# Nanobody substitutions against a DUF6508 protein from Rothia nasimurium

The target, a DUF6508 domain-containing protein: MGISENKTAEQLYDGIALMHRNLKEGAETNPAEDSPARLGYSDVPPWLWNGIYDAMTFLSDVIGIGSEPYSNWLKNHQDPAPIEECDLADLTLYFYMAGRGERFSEGTIAGFVKTGKLLAMTERFFELVPTLPEKDLRQKYRRH

The starting nanobody: EVQLVESGGGLVQAGGSLRLSCVASGITLSKRLNAWYRQPPGNERDWVATIYQDIGVYADSVKGRFTVSRDNAKNTLYLQMNSLEPEDTATYYCWDKKTLIWGQGTLVTVSS

Predicted starting complex, target first:
């Protein structure tokens, strides 16, 4: 019997898929005034902020790591594996770096957009979907 | 009983094209998160493409050459593979996230 997805998993997929669509359209560059390529450093529209926030919080909750990897990264500056090679924990750290990083340094999210990192993060997520919560859910449910 | 059954694999020369099908029974594929993976001989299973709703996302190695799609009327997931290379030789599997079920696989062999 397969594991049923809950509403929070669907919210995560929806948010990441919307980011992927909008970021891909922006990367293909249309200078129209409403394209993502025209976002200012501090202009973080709801689809972008909500996608990053949902990803960092729901991924962290689903895989059970919380914010500790981000706190450790702040101390030691040991970067995670490159996005195209990272696991879900590293990917979650990348989302924390974008979302929490924006609070410390305005323009962090815009940097992730302009360098193509955020688009790559959405693609890596969909590649890693089979590694989502099956392992962590089995451990969690077995203990209780 | 839930099943995913792949078909359309075979032997093809480099530069050729194939369309793989994955027919679902016991579930409805509409709007689901589904994916294609492939396992080259003697290697681990690699991601090829994911479709979620109407959005397709692809591995770098297949971008521009492969297209994933879904026909809701036929309850079938497709993988259109163009400009095939010997490195594309693998058993191709479809997958459904909600049920965690894999198909049995279909072998694609690309000869030089």
């Amino acid at each position: 019997m397969g594991i049923s997805e809950n509403k929070t998993a669907e919210q995560l997929y929806d948010g990441i898929a919307l980011m992927h669509r909008n970021l891909k359209e922006g990367a293909e560059t249309n200078p129209a005034e409403d394209s993502p390529a025209r976002l200012g450093y501090s202009d973080v529209p709801p689809w972008l902020w909500n996608g990053i926030y949902d990803a960092m919080t729901f991924l962290s909750d689903v895989i059970g790591i919380g914010s500790e990897p981000y706190s450790n990264w702040l101390k030691n500056h040991q970067d995670p594996a490159p996005i195209e090679e990272c696991d879900l924990a590293d990917l979650t750290l990348y989302f924390y770096m974008a979302g929490r990083g924006e609070r410390f340094s305005e323009g962090t999210i815009a940097g992730f957009v302009k360098t193509g990192k955020l688009l790559a993060m959405t693609e890596r997520f969909f590649e890693l979907v089979p590694t989502l919560p099956e392992k962590d859910l089995r451990q969690k449910y077995r203990r209780h | 009983e839930v099943q995913l059954v792949e078909s359309g694999g075979g032997l093809v020369q480099a530069g050729g094209s194939l369309r793989l099908s994955c027919v679902a029974s016991g579930i409805t594929l509409s709007k689901r998160l589904n994916a294609w993976y492939r396992q080259p001989p003697g290697n681990e299973r690699d991601w090829v493409a994911t479709i979620y709703q109407d959005i397709g996302v692809y591995a770098d190695s297949v971008k521009g050459r492969f297209t994933v799609s879904r026909d809701n009327a036929k309850n079938t997931l497709y993988l259109q593979m163009n400009s095939l290379e010997p490195e594309d030789t693998a058993t191709y599997y479809c997958w459904d996230k909600k049920t965690l079920i894999w198909g049995q696989g279909t072998l694609v062999t690309v000869s030089s």

The site includes a helical stretch of the target carrying Tyr13, Asp14, Ala17, His20 and Arg21, another carrying Glu123, Phe126, Glu127 and Val129, and the loop beginning at Pro130. Numbering is sequential along each chain, without an antibody scheme.

All structures and effects here are computational predictions, judged at the binding interface rather than measured. Each step makes substitutions in the parent, the best nanobody so far.

## The CDRs facing the target's first helical stretch

Q: Step 1 makes L33Y + Y52F + W95I, one in each CDR. What happens?

A: Predicted affinity decreases sharply, and the parent stays. In the parent, Leu33 rests against target Tyr13, Phe126 and Val129, Tyr52 hydrogen-bonds to target Asp14, and Trp95 covers target Val129 and Pro130. The variant cannot be placed reliably. Crowding, a missing hydroxyl or lost packing could each contribute.

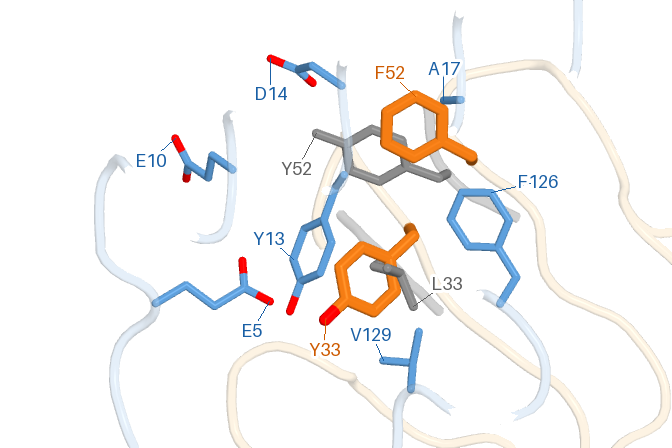
Y52F and L33Y laid onto the parent's pose near target Tyr13, Asp14 and Phe126, with old side chains gray, new ones orange and target residues blue. In every panel, a dashed line is a polar contact in that particular model; the text goes by what most predictions agree on, which may be fewer bonds.

Q: Step 2 makes K97H in CDR3. How does it fare?

A: Computed binding goes down steeply, so Lys97 is kept. Its long, flexible side chain lies along target Tyr13 and Val129. Histidine is shorter, stiffer and mostly uncharged, and may be unable to follow that surface, though the model offers no dependable pose to check.

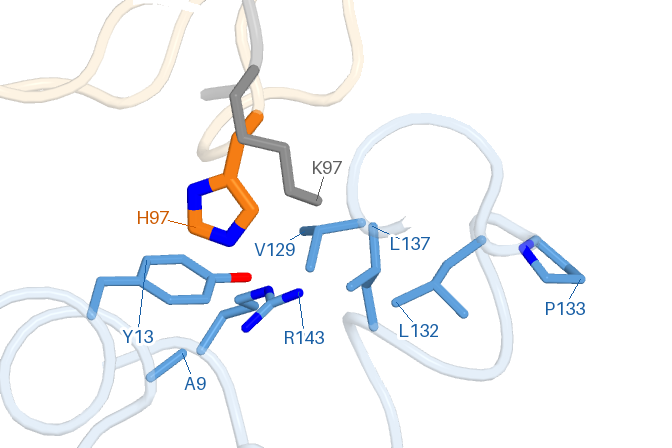
K97H near target Tyr13, Val129 and Leu132.

Q: What follows from step 3, I55W + K98Y?

A: A large decrease in predicted affinity follows, and both are discarded. The binder's Ile55 sits against target Ala17 and Arg21, while Lys98 has no lasting partner. Tryptophan may be too bulky against the helix, but the binding position becomes uncertain and the two effects cannot be separated.

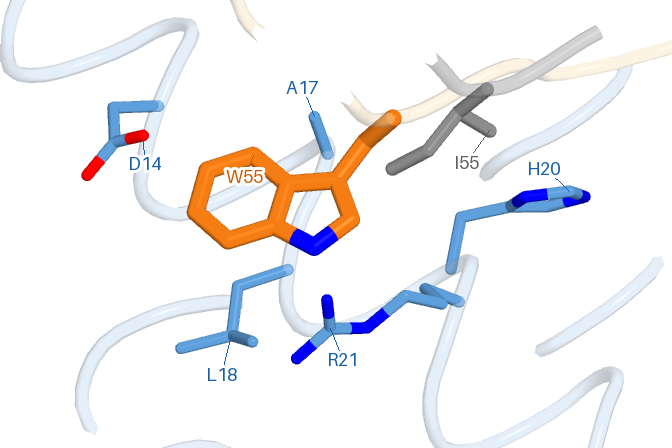
I55W near target Ala17, His20 and Arg21.

## CDR1 and CDR2 around target Phe126

Q: Step 4 makes T50Y + Q53K in CDR2. What is the result?

A: Computed binding goes down heavily, leaving the parent in place. The binder's Thr50 both touches target Phe126 and hydrogen-bonds to its backbone, whereas Gln53 only grazes target Asp14. No trustworthy pose emerges. A tyrosine ring probably cannot fit where the short threonine reaches the backbone, although Q53K may share responsibility.

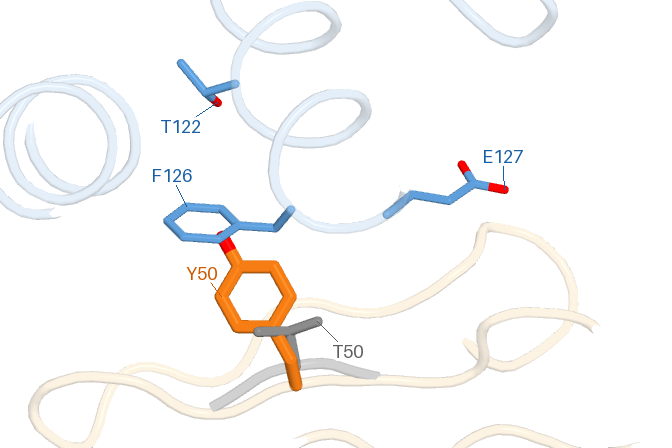
T50Y laid onto the parent's pose near target Phe126 and Glu127.

Q: How does step 5, Y52L + V57T, compare with the parent?

A: Predicted affinity decreases greatly, and neither is kept. The binder's Tyr52 spans target Tyr13, Asp14 and Ala17, and Val57 nestles against target His20, Glu123 and Phe126. Leucine removes a ring and its hydroxyl, while threonine brings polarity to a packing contact. Either might explain why no convincing complex is modelled.

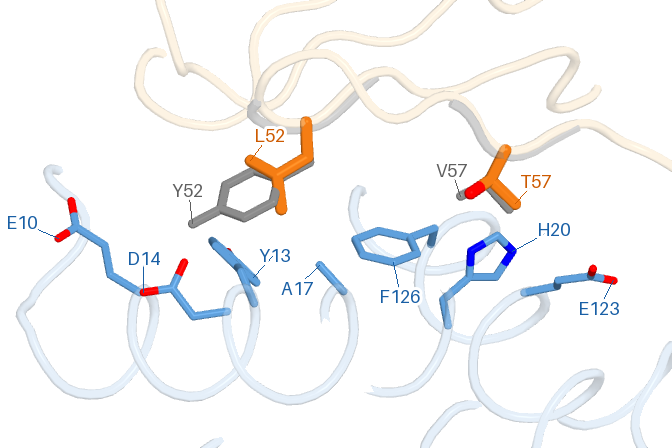
Y52L and V57T laid onto the parent's pose near target Asp14, His20 and Phe126.

Q: Step 6 makes L33W + I55Y. What does this do?

A: Computed binding goes far down, so the parent stands. Aromatic rings replace two aliphatic side chains, one beside target Tyr13 and Phe126, the other against target Ala17 and Arg21. They may need more room than these surfaces allow, but the variant's contacts cannot be resolved.

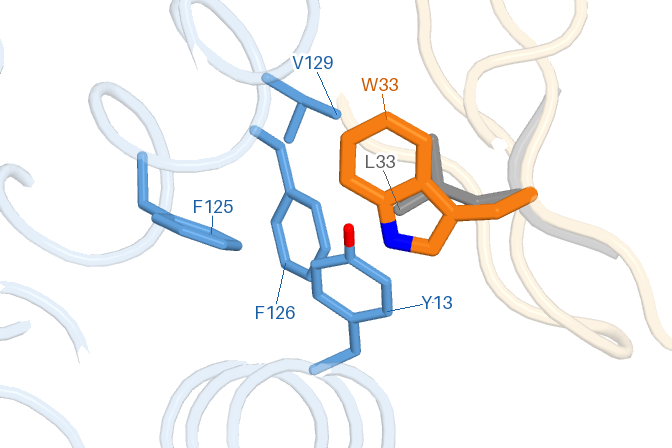
L33W laid onto the parent's pose near target Tyr13, Phe126 and Val129.

Q: And step 7, I55V + V57L?

A: Again predicted affinity decreases sharply, and the pair is dropped. The binder loses a carbon beside target Ala17 and gains one beside target His20 and Phe126, and the pose becomes unreliable. Both side chains remain hydrophobic, which suggests that shape matters here as well as chemistry.

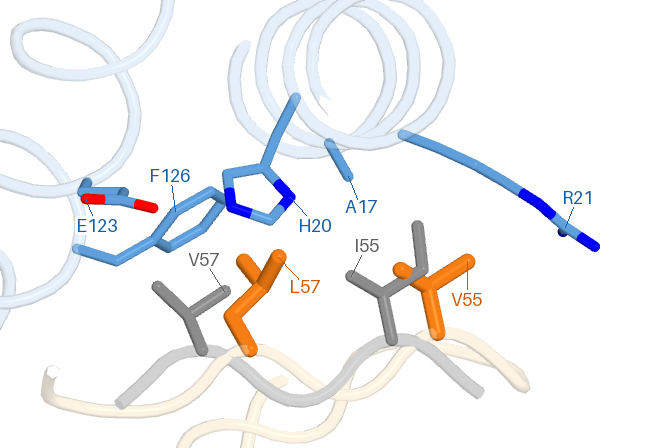
V57L and I55V near target Ala17, His20 and Phe126.

## The target's Pro130 loop and acidic patch

Q: Step 8 makes W95Y in CDR3. What is the effect?

A: Predicted affinity increases, and this becomes the parent. Trp95 simply lies against target Val129 and Pro130. Tyr95 touches target Pro130 and Thr131 and adds a hydrogen bond to the Pro130 backbone, plausibly the source of the gain.

Other binder residues adjust. Leu33 trades target Val129 for Pro130, and Tyr52 gains a hydrogen bond to the backbone of target Glu10. Framework Tyr37 moves from target Pro130 to Thr131 and loses its bond to the Glu127 backbone.

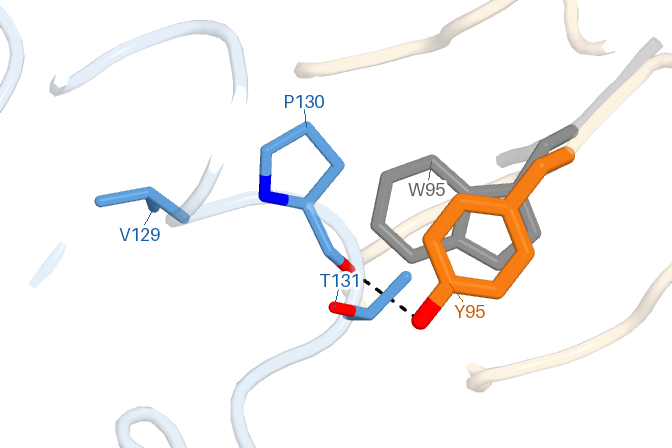
W95Y near target Val129, Pro130 and Thr131.

Q: What comes of step 9, Q53R + L100R?

A: Computed binding goes up, and both are carried forward. In this parent, Gln53 hydrogen-bonds to target Asp14, and Arg53 turns that contact into a salt bridge. Leu100 has no steady partner by now, and Arg100 only brushes target Pro133. The binder's Ile55 also shifts from target Arg21 to Phe126. Charge pairing seems the likeliest benefit, though neither arginine is tested alone.

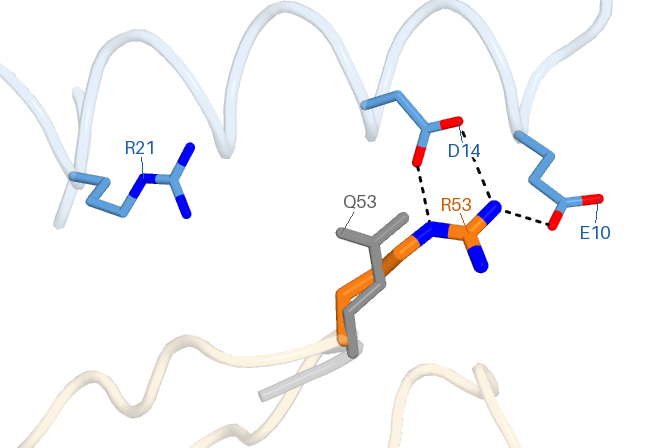
Q53R near target Glu10, Asp14 and Arg21.

Q: Step 10 makes L33F in CDR1. How does it turn out?

A: There is a large decrease in predicted affinity, so Leu33 remains. It fits among target Tyr13, Phe126 and Pro130, and phenylalanine alone is enough to leave the binder without a credible pose. The space probably cannot take an aromatic ring, consistent with the tyrosine and tryptophan variants.

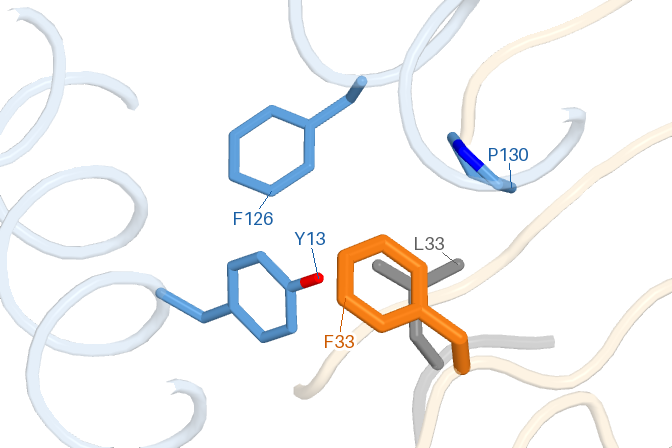
L33F near target Tyr13, Phe126 and Pro130.

Q: Step 11 makes N34L + I55V + K98R. What happens?

A: Computed binding is essentially unchanged, and the parent is retained. Arg98 forms a salt bridge with target Glu10 that Lys98 lacks. Val55 keeps isoleucine's contacts with target Ala17 and His20 but no longer reaches Phe126. Binder position 34 makes no consistent contact before or after, so gains and losses may simply cancel.

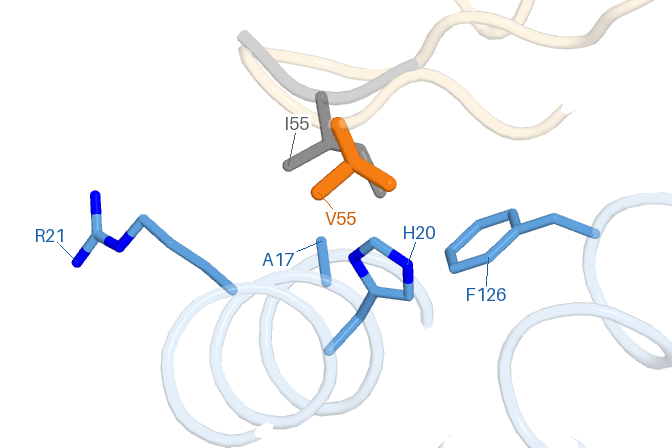
I55V near target Ala17, His20 and Phe126.

Q: What about step 12, K31G + I55V + K98R?

A: Predicted affinity increases, making this the new parent. Arg98 again pairs with target Glu10, and Val55 again gives up target Phe126. The only differences from step 11 are that the binder keeps Asn34 and takes Gly31. Neither position steadily touches the target, so the contacts do not explain the result. Valine's acceptability at 55 does make V57L the likelier problem in step 7, although the parent differs.

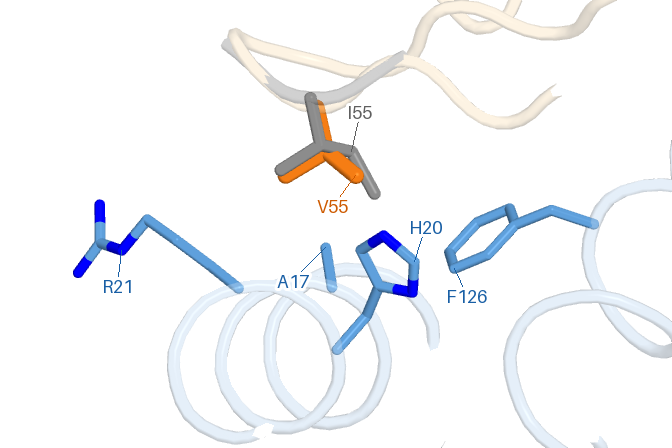
I55V with target Ala17, His20, Arg21 and Phe126.

## The center and rim of the interface

Q: Step 13 makes L33P + Y52F + Y95T. What is the outcome?

A: Computed binding goes down drastically, and none is kept. Phe52 lacks the hydroxyl of Tyr52, which bonds to target Glu10 and Asp14. Thr95 is probably too short to reach target Pro130, and Pro33 could distort CDR1 beside target Tyr13 and Phe126. With no reliable pose, their shares remain unknown.

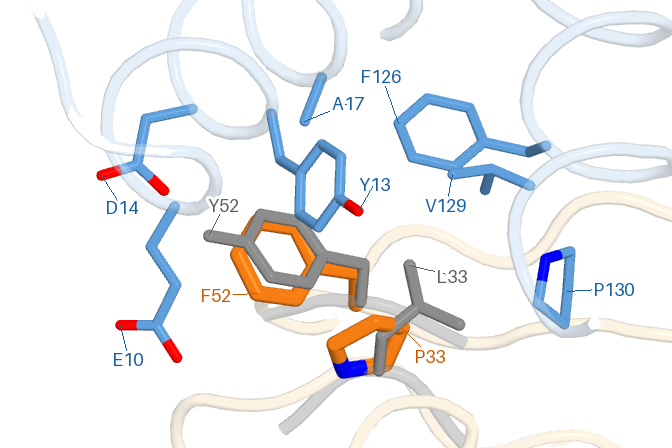
Y52F and L33P laid onto the parent's pose near target Tyr13, Asp14 and Phe126.

Q: Step 14 makes Y95W. How does it fare in this parent?

A: Predicted affinity decreases, so Tyr95 stays. Tryptophan rests on target Val129 and Pro130 but lacks the backbone hydrogen bond. The binder's Leu33 and Ala35 lose target Pro130, and Val55 loses target His20. Framework Tyr37 regains target Glu127 and Pro130, and Trp47 touches target Glu123, apparently without compensating. Tyrosine is thus favored in two backgrounds.

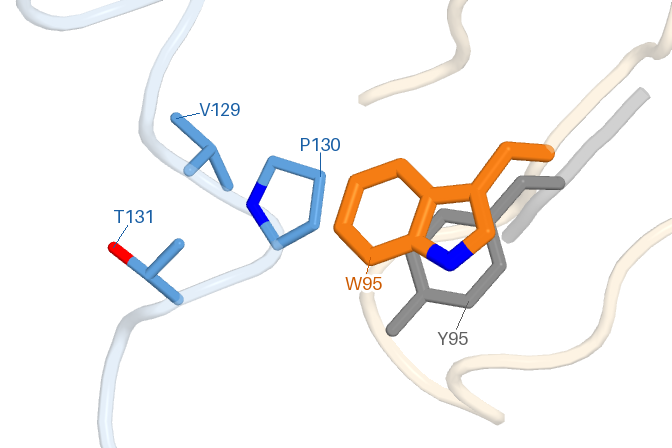
Y95W near target Val129, Pro130 and Thr131.

Q: What does step 15, T50P + Y52L, do?

A: Computed binding goes down severely, and the parent is kept. Neither new side chain can form hydrogen bonds, whereas Thr50 bonds to the backbone of target Phe126 and Tyr52 to target Glu10 and Asp14. Losing either anchor, or straining the strand with proline, could explain the unsettled pose.

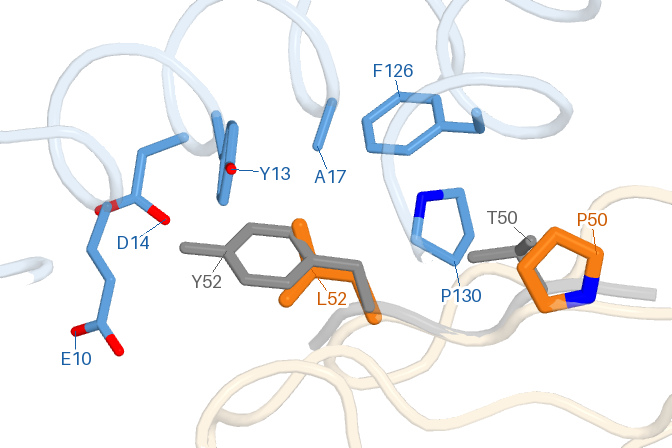
Y52L and T50P laid onto the parent's pose near target Glu10, Asp14 and Phe126.

Q: Step 16 makes T99S in CDR3. What is the result?

A: Predicted affinity stays about level, and Thr99 is retained. Neither side chain holds a contact with the target, so removing a methyl group presumably matters little.

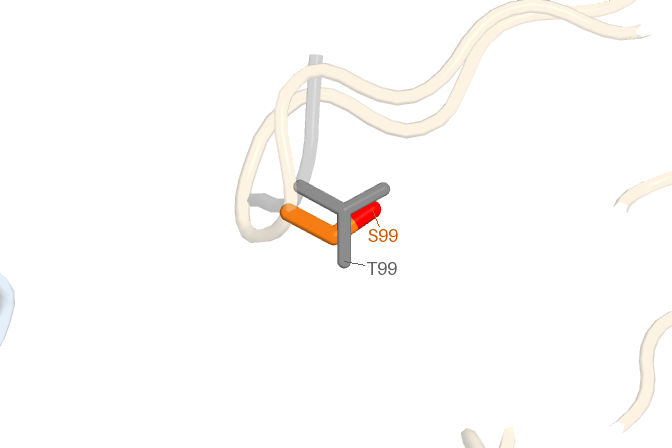
T99S, with no target residue close enough to be drawn.

## The whole interface

The best design comes from step 12 and carries K31G + Q53R + I55V + W95Y + K98R + L100R. Its predicted affinity is far above that of the starting nanobody, and its interface is modelled with confidence.

The final sequence: EVQLVESGGGLVQAGGSLRLSCVASGITLSGRLNAWYRQPPGNERDWVATIYRDVGVYADSVKGRFTVSRDNAKNTLYLQMNSLEPEDTATYYCYDKRTRIWGQGTLVTVSS

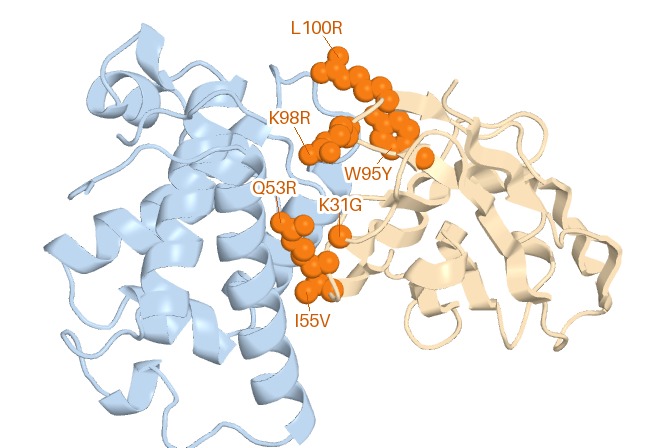
The final complex, with the target pale blue, the binder pale orange and side chains that differ from the start as orange spheres.

The predictions favor compact hydrophobic side chains against the target's helices: Leu33 among target Tyr13, Phe126 and Pro130, with Val55 and Val57 against target Ala17, His20 and Phe126. They also favor hydrogen bonds to the target's backbone, from Thr50 to Phe126, Tyr52 to Glu10, Tyr95 to Pro130, and Lys97 to Val129, Pro130 and Leu132. Around this center, complementary charges appear to suit the site, with the binder's Arg53, Arg98, Lys63 and Asp54 pairing with target Asp14, Glu10, Glu123 and Arg21, respectively.

The clearest things to avoid in the binder, each modelled alone, are phenylalanine at 33, histidine at 97 and tryptophan at 95. Combined substitutions also caution, less firmly, against aromatic bulk at 55 and against replacing Thr50, Tyr52 or Val57.